A Nanobody Against the Aurantimonas coralicida Toxin: Side Chains at a Strand and Helix Surface

The surface covered here belongs to a toxin from the bacterium Aurantimonas coralicida. It combines a strand near the start of the chain with the faces of nearby helices, so it offers exposed backbone, greasy patches and charged side chains together. The binder is a nanobody, a single antibody domain. Every structure and every outcome below was computed by a model that scores predicted interfaces; none was measured.

Target sequence: MEMADYRLSREALRDVKSIMDYTAREFGRTQADRYRAELHAAALTIVAFPRLGRPYRTSTGEFYRRHDCGRHGLFYSETDGGIVIVRILHLMMNLDDHLR

Starting binder sequence: EVQLVESGGGLVQAGGSLRLSCAASGFTFPVLSEYWYRQAPGKEREWVAAIYDDGSAFYADSVKGRFTISRDNSKNTVYLQMNSLKPEDTAVYYCNVLLEITEDYFRAYWGQGTQVTVSS

In silico complex, binder last:
Amino acid sequence: MEMADYRLSREALRDVKSIMDYTAREFGRTQADRYRAELHAAALTIVAFPRLGRPYRTSTGEFYRRHDCGRHGLFYSETDGGIVIVRILHLMMNLDDHLR
Amino acid sequence: EVQLVESGGGLVQAGGSLRLSCAASGFTFPVLSEYWYRQAPGKEREWVAAIYDDGSAFYADSVKGRFTISRDNSKNTVYLQMNSLKPEDTAVYYCNVLLEITEDYFRAYWGQGTQVTVSS
Repeated sequence: MEMADYRLSREALRDVKSIMDYTAREFGRTQADRYRAELHAAALTIVAFPRLGRPYRTSTGEFYRRHDCGRHGLFYSETDGGIVIVRILHLMMNLDDHLR
Repeated sequence: EVQLVESGGGLVQAGGSLRLSCAASGFTFPVLSEYWYRQAPGKEREWVAAIYDDGSAFYADSVKGRFTISRDNSKNTVYLQMNSLKPEDTAVYYCNVLLEITEDYFRAYWGQGTQVTVSS
């Protein structure tokens, strides 16, 4: 039996809440719940394979990895305590404006 | 103590069916959801199906219509009924339980996996 943890940054937690509010408003609660499940499943994939995500370096030099789920990218860092998801951003956004 | 006991894997011909089971117990935090994942040789582990604490079920597109996830609360067991199996379903199937420790902190437990082999 294997155990693994992940966390959301404060910003990523706000991203999730915004995504769930938008999805529920536009597509209903059932679709929002489905998408929440898909986002968590993507996070579990990241935990299992931390190096799967594509490297991403911001214009200010910060290093992250990116794993996509649906219409969003999960941006994360690998730490000694596991995975921290730092942002969950819509793929149509200007990523440099939203990722710090 | 946390226990995940997987069973039901085996060898089956294409077009056949299998039912996987995952008995889960010993959790001291709320279980948010339970998942089935699979990993084929040389590939990344992929999500197959999810079931939430309210019974809502969700599926990857590759298995939708063929696989059904369900839970028997009296046995604290989650099932994956796999019908119309194809050789590309060949993989080790993993049970996973996701706990919400806090709204921003999650812990997952993985079973040891059960082999499913679909021959053509």

Numbering runs sequentially along each chain as shown. In the starting model, the binder's third loop (CDR3) lies along the target strand. Backbone hydrogen bonds link binder Asp104, Phe106, Ala108 and Trp110 to target Leu8, Tyr6, Ala4 and Glu2. Binder Arg107 forms a salt bridge with target Asp5, and binder Glu103 forms one with target Lys17. The first two loops and part of the framework cover the helices, where target Arg34, Ala37, His40, Ala41 and Leu44 lie.

Round 1 combined two CDR3 mutations, D104E and F106I. The pair was predicted to bind far worse, so the starting design remained the best design so far. Phe106 had packed on target Tyr6, Leu8 and His40, while Asp104 contributed a backbone bond to Leu8. The model found no dependable placement for the variant. Losing the aromatic ring at 106 may have mattered, but the pair cannot be separated.

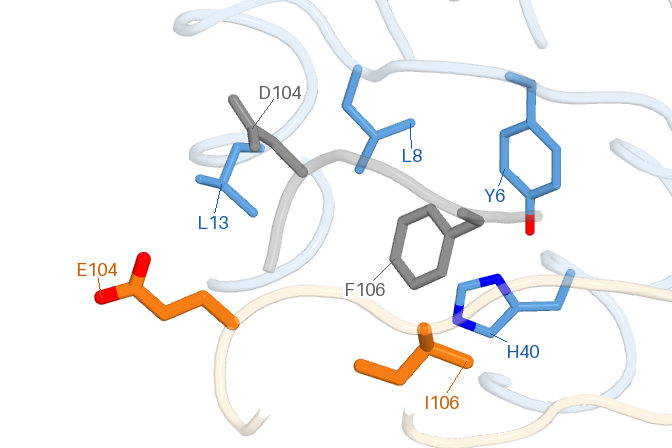
Close-up of D104E and F106I, with old side chains gray, new ones orange and target Tyr6, Leu8, Leu13 and His40 blue; the variant is laid onto the earlier design's pose. Throughout, dashed lines are the polar contacts of just the one model drawn; the text counts only contacts that most of the models share.

Round 2 paired L32A in CDR1 with F58L in CDR2. Together they were predicted to destabilize the complex strongly, and neither was kept. Leu32 had touched target His40, and Phe58 had covered target Asp33, Arg34 and Ala37. Both replacements are smaller, which probably left the helices less well covered, though the variant's own pose was too uncertain to show it.

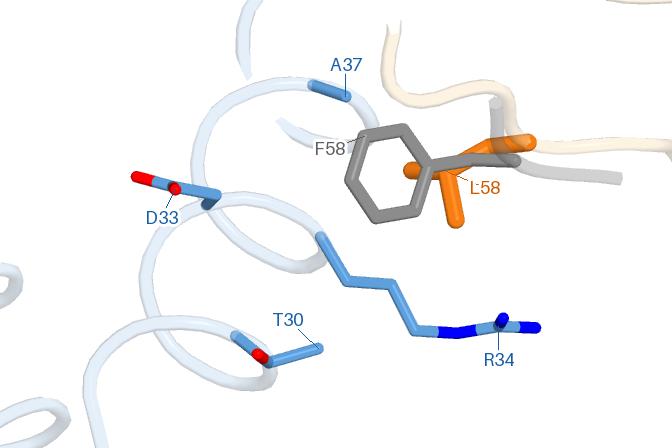
Close-up of F58L beside target Thr30, Asp33, Arg34 and Ala37.

Round 3 brought Y35T in CDR1 and E103I in CDR3. In silico the variant performed about as well as the best design so far, which stayed in place. Thr35 lost Tyr35's packing on target Ala41 and Leu44. Ile103 gave up the salt bridge to target Lys17 but still packed on target Leu13. That greasy contact may have offset part of the loss.

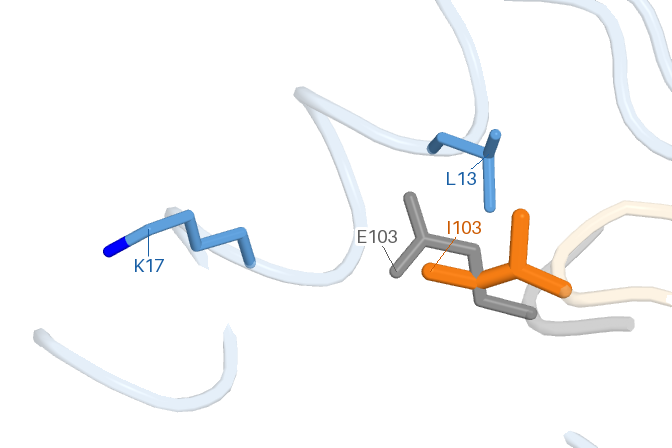
Close-up of E103I beside target Leu13 and Lys17.

Round 4 returned to two of these positions with Y35H and F106V. A large predicted loss followed, and the best design so far was unchanged. No reliable pose emerged from which to read new contacts. Valine, like the isoleucine of round 1, lacks the ring that Phe106 laid against target Tyr6, Leu8 and His40, a plausible reason, although Y35H came with it.

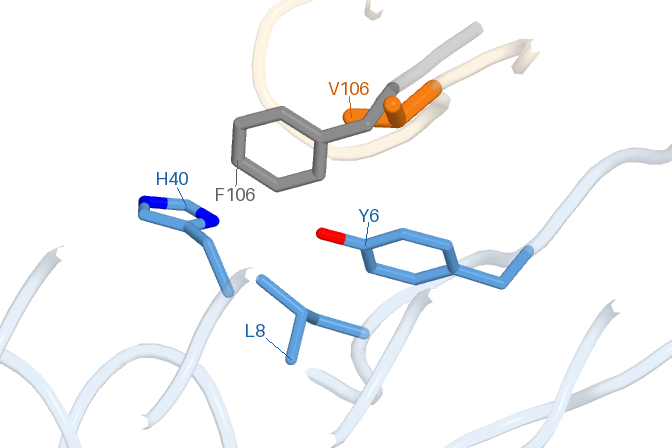
Close-up of F106V beside target Tyr6, Leu8 and His40.

Round 5 joined F58Y in CDR2 to Y105H in CDR3. This variant far outperformed its parent in silico and became the best design so far. Tyr58 kept the contacts of Phe58. Tyr105 had hydrogen-bonded to target Asp5; His105 bonded to both Asp5 and Arg7 while still packing on them, so a compact polar ring seems to suit this charged pair. Elsewhere, the side chain of Tyr35 gained a hydrogen bond to the backbone of target Ala37, and Asn96 and Leu98 now reached target Leu44. The gain belongs to the pair.

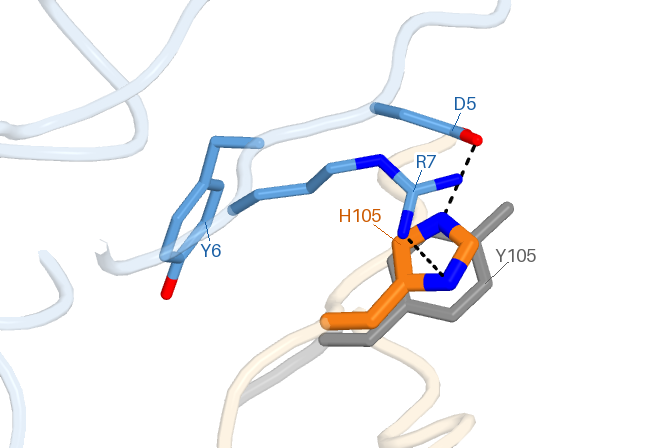
Close-up of Y105H beside target Asp5, Tyr6 and Arg7.

Round 6 carried Y59E in CDR2 and H105F in CDR3. It was predicted to bind far worse and was set aside. Phe105 lost both hydrogen bonds and its contact with target Asp5, shifting toward target Ser9 and Val84. At 59, the backbone hydrogen bond to target Arg34 disappeared. Phenylalanine's side chain cannot hydrogen-bond, which likely contributed, but the Glu59 change is mixed in.

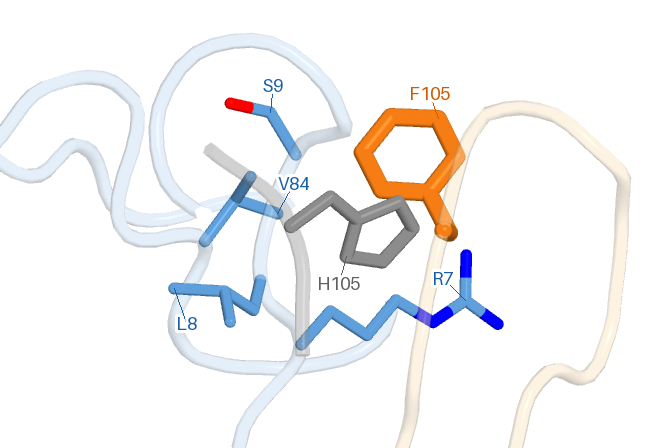
Close-up of H105F beside target Arg7, Leu8, Ser9 and Val84, with the old binder laid onto the new pose.

Round 7 tested Y58F with F106Y, each a change of a single hydroxyl. The predicted binding hardly moved, and the best design so far was retained. Phe58 held target Asp33, Arg34 and Ala37 as before. Tyr106 kept its backbone bond to target Tyr6 and its packing on Tyr6 and His40, and added Leu8. Both sites kept an aromatic ring, which may be why so little changed.

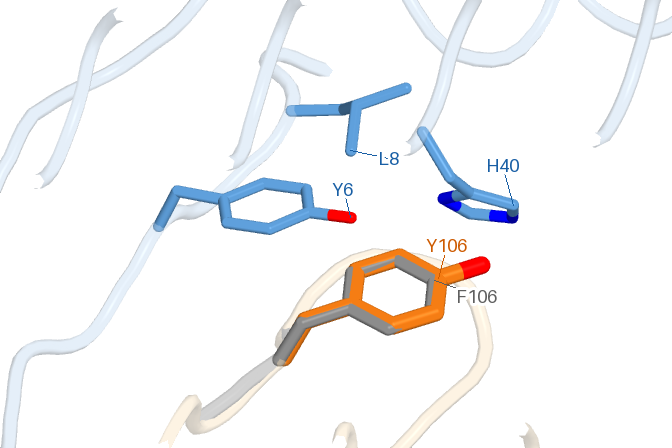
Close-up of F106Y beside target Tyr6, Leu8 and His40.

Round 8 put together Y58F, L98M and D104Y. The variant underperformed in silico and was not carried forward. Phe58 and Met98 preserved the earlier contacts. Tyr104 kept its backbone bond to target Leu8, and its side chain reached target Ser9, Arg10 and Leu13, with a hydrogen bond to Arg10. These contacts do not explain the loss; a longer contact list is not always a better interface.

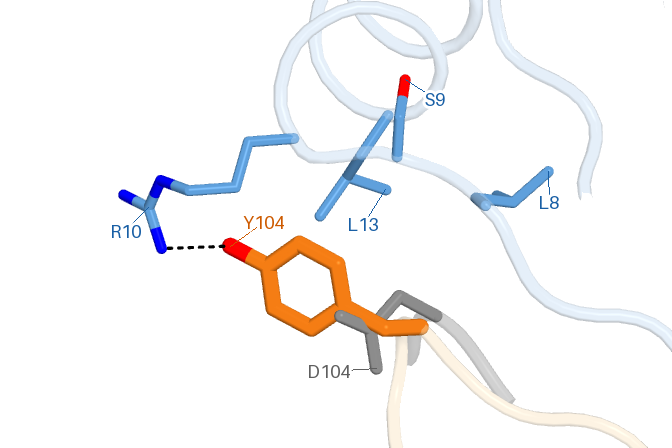
Close-up of D104Y beside target Leu8, Ser9, Arg10 and Leu13.

Round 9 made two CDR3 changes, N96M and Y109K. A predicted loss resulted, and the parent stayed in front. Met96 still packed on target Leu44, and Lys109 still touched target Met1 and Met3. However, Tyr35 and Tyr37 lost their hydrogen bonds to the backbone of target Ala37 and Ala41. A charged lysine among methionines is a likely poor match, though N96M may share the cost.

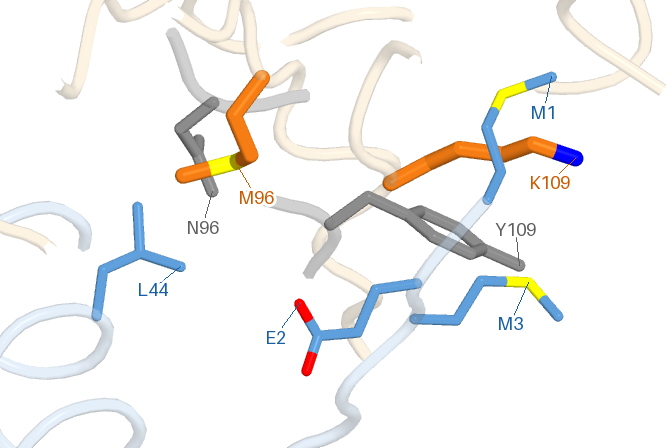
Close-up of N96M and Y109K beside target Met1, Glu2, Met3 and Leu44.

Round 10 united Y35T, F106L and R107K. The trio was predicted to destabilize the complex greatly, leaving the best design so far as it was. Arg107 had held target Asp5 in a salt bridge and packed on Met3. Lysine keeps the positive charge, so charge alone offers no explanation; leucine at 106 again removes an aromatic ring. With no trustworthy pose, the three effects remain tangled.

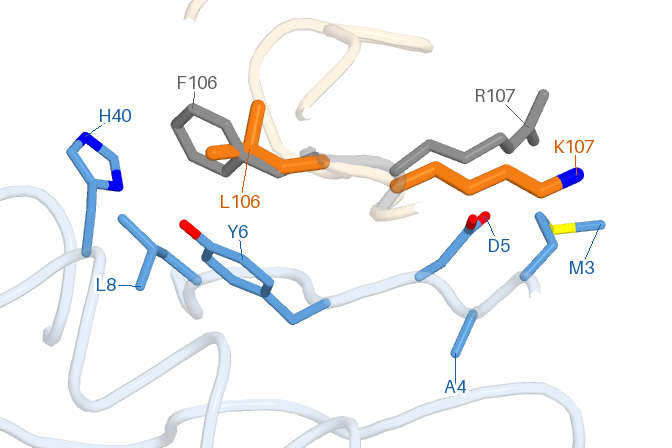
Close-up of F106L and R107K beside target Met3, Ala4, Asp5, Tyr6, Leu8 and His40, laid onto the earlier design's pose.

Round 11 gathered I101L, D104V and F106Y, all in CDR3. It was predicted to stabilize the complex, and the three mutations entered the best design so far. Residue 101 had no steady target contact before or after. Val104 kept the backbone bond to target Leu8 and packed on both Leu8 and Leu13, where a greasy side chain plausibly fits better than a charged aspartate. Tyr106 kept its bond to target Tyr6 but exchanged His40 packing for Leu8, while Tyr52 gained a hydrogen bond to His40.

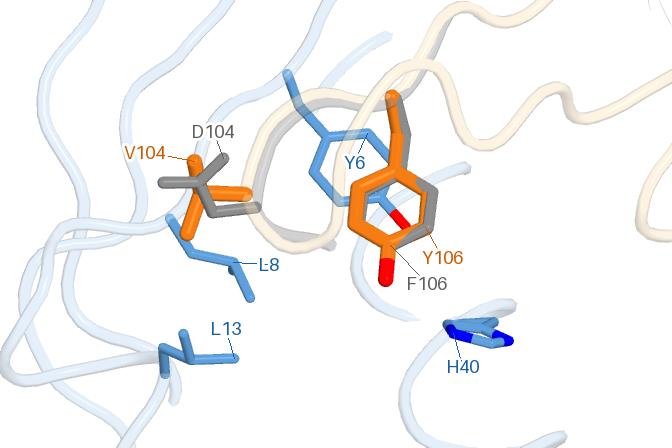
Close-up of D104V and F106Y beside target Tyr6, Leu8, Leu13 and His40.

Round 12 introduced S33A in CDR1 and Y59L in CDR2. The result was a further predicted gain, and both were carried forward. Residue 33 touched nothing steadily in either version, and residue 59 kept its backbone hydrogen bond to target Arg34. Tyr106 packed on target His40 again, whereas Tyr52 lost its hydrogen bond there. The contacts leave the improvement largely unexplained.

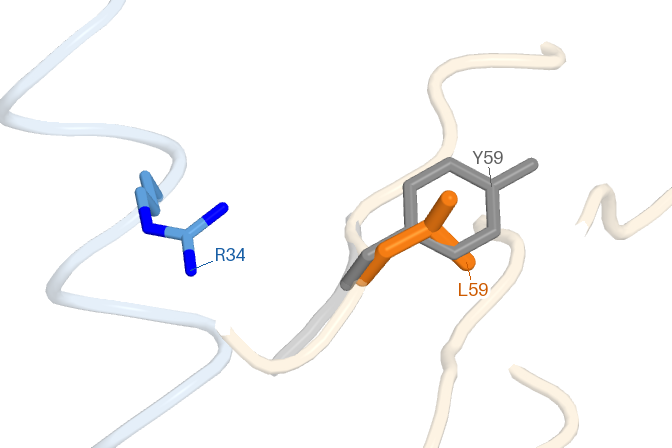
Close-up of Y59L beside target Arg34.

Round 13 changed three CDR3 residues: N96S, L98Y and Y109T. The variant was predicted to bind far worse, and the parent was kept. Tyr98 gained a hydrogen bond to target Tyr6 and packing on Leu44, yet Ser96 nearly lost Leu44 and Thr109 let go of target Met1. Threonine, smaller than tyrosine, probably covers the methionines less fully, but no single change can be blamed.

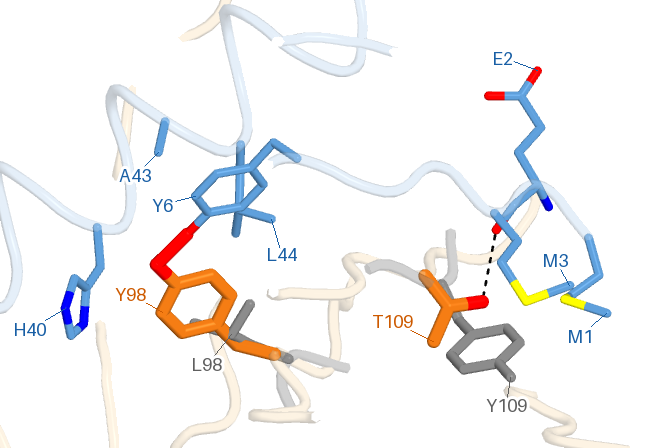
Close-up of L98Y and Y109T beside target Met1, Glu2, Met3, Tyr6, His40, Ala43 and Leu44.

Round 14 assembled Y35L, R107N and Y109F. In silico it fell behind the best design so far, which continued unchanged. Leu35 retained its packing on target Ala41 and Leu44 but lost the hydrogen bond to the Ala37 backbone. Phe109 still packed on target Met1 and Met3. Asn107, being uncharged, lost the salt bridge to target Asp5, a likely part of the cost.

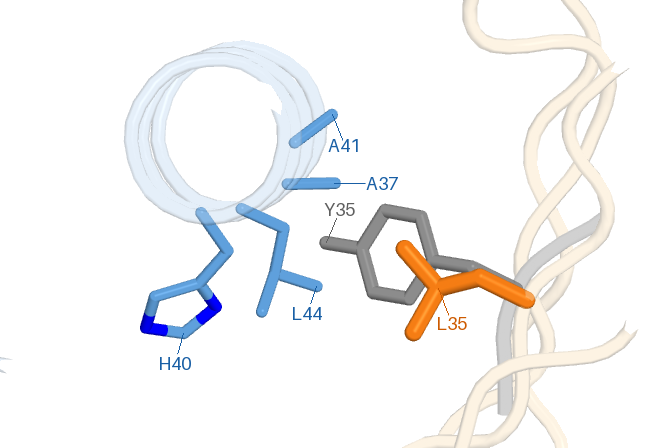
Close-up of Y35L beside target Ala37, His40, Ala41 and Leu44.

Round 15 placed larger rings side by side with Y106W and R107F. The prediction was a severe loss, and neither mutation was retained. Phe107 cannot form Arg107's salt bridge with target Asp5. Trp106 is aromatic, so a ring at 106 may not be enough; its size could matter too. The uncertain pose leaves both ideas open.

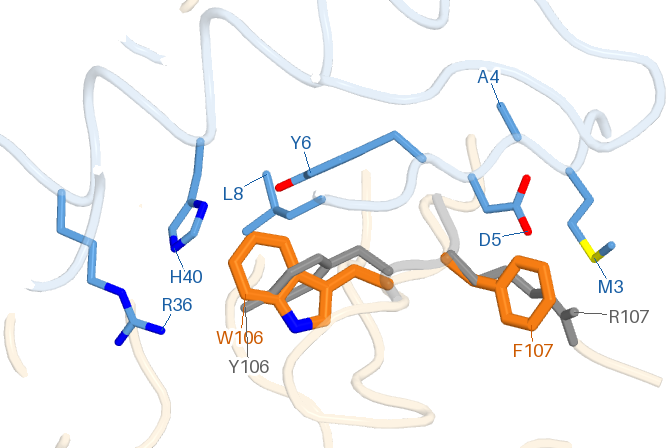
Close-up of Y106W and R107F beside target Met3, Ala4, Asp5, Tyr6, Leu8, Arg36 and His40.

Round 16 coupled N96R with L98G. The complex was predicted to be much less stable, so the best design so far stood. Asn96 had packed on target Leu44, and Leu98 on target Tyr6 and His40. Glycine has no side chain with which to replace leucine's packing, a probable factor, but the arginine arrived with it and the pose was unreliable.

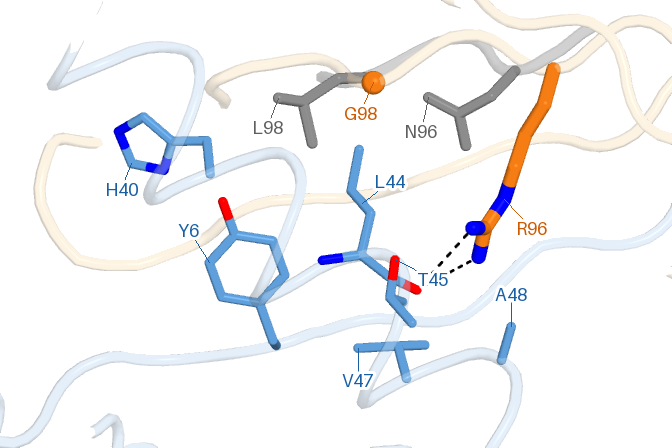
Close-up of N96R and L98G beside target Tyr6, His40, Leu44, Thr45, Val47 and Ala48.

Round 17 matched L59I with Y106V. It was predicted to bind far worse, and its parent was retained. Leu59 had supplied a backbone bond to target Arg34, and Tyr106 had packed on target Tyr6 and His40. Valine again takes away the ring at 106, the likelier source of trouble, though L59I was never tested apart from it and no clear pose was found.

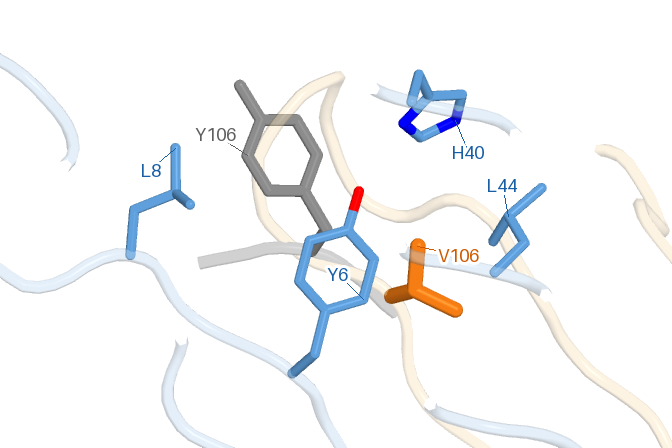
Close-up of Y106V beside target Tyr6, Leu8, His40 and Leu44.

Round 18 trimmed a hydroxyl from each of two CDR2 residues, with Y52F and Y58F. The predicted outcome was essentially level, and the best design so far was left alone. Phe52 held target Ala37 and His40 and also touched Arg36; Phe58 held target Asp33, Arg34 and Ala37. Here the rings seem to matter more than their hydroxyls.

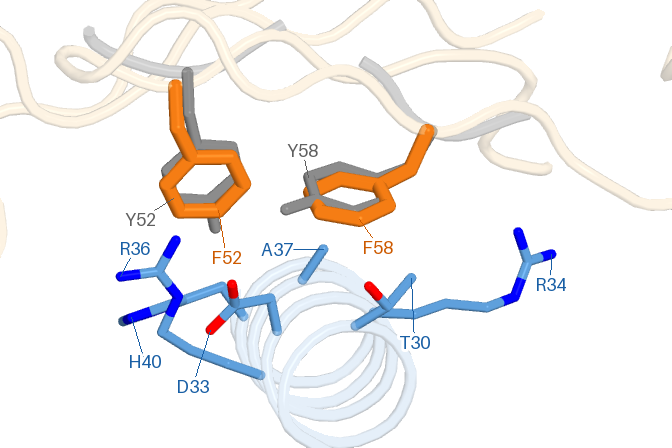
Close-up of Y52F and Y58F beside target Thr30, Asp33, Arg34, Arg36, Ala37 and His40.

With the rounds complete, the overall best is the design from round 12. It carries S33A, F58Y, Y59L, I101L, D104V, Y105H and F106Y, and is predicted to bind far better than the starting design.

Final binder sequence: EVQLVESGGGLVQAGGSLRLSCAASGFTFPVLAEYWYRQAPGKEREWVAAIYDDGSAYLADSVKGRFTISRDNSKNTVYLQMNSLKPEDTAVYYCNVLLELTEVHYRAYWGQGTQVTVSS

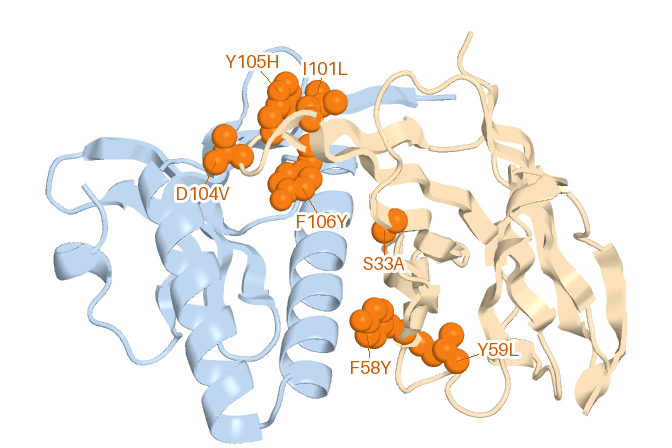
The whole final complex, with the target pale blue, the binder pale orange and the side chains that differ from the start shown as orange spheres.

What this target wants, as far as the predictions show, is a CDR3 that follows its strand and aromatic side chains that cover its helices. At 106, they favor phenylalanine or tyrosine against target Tyr6 and His40; isoleucine, valine, leucine and tryptophan appeared only in variants ranked far worse, always with other mutations. At 105, they favor histidine, which can hydrogen-bond to target Asp5 and Arg7, over phenylalanine. At 104, a small greasy residue such as valine suits target Leu8 and Leu13, while glutamate and tyrosine came with losses.

Arginine at 107 pairs with target Asp5, and tyrosine at 109 covers target Met1 and Met3. Replacing either always accompanied a loss, though never alone. Asn96 and Leu98 are also best left in place on this evidence, for reasons the contacts only partly show. On the helices, tyrosine or phenylalanine serves at 52 and 58, and leucine at 59 keeps the backbone bond to target Arg34. Tyr35 and Glu103 look more forgiving, since changing both together in the starting design cost little. The main things to avoid are losing the ring at 106, losing the polar group at 105 and placing a charge against the methionines. Because most mutations were tested in company, these remain preferences of the model, not proven rules.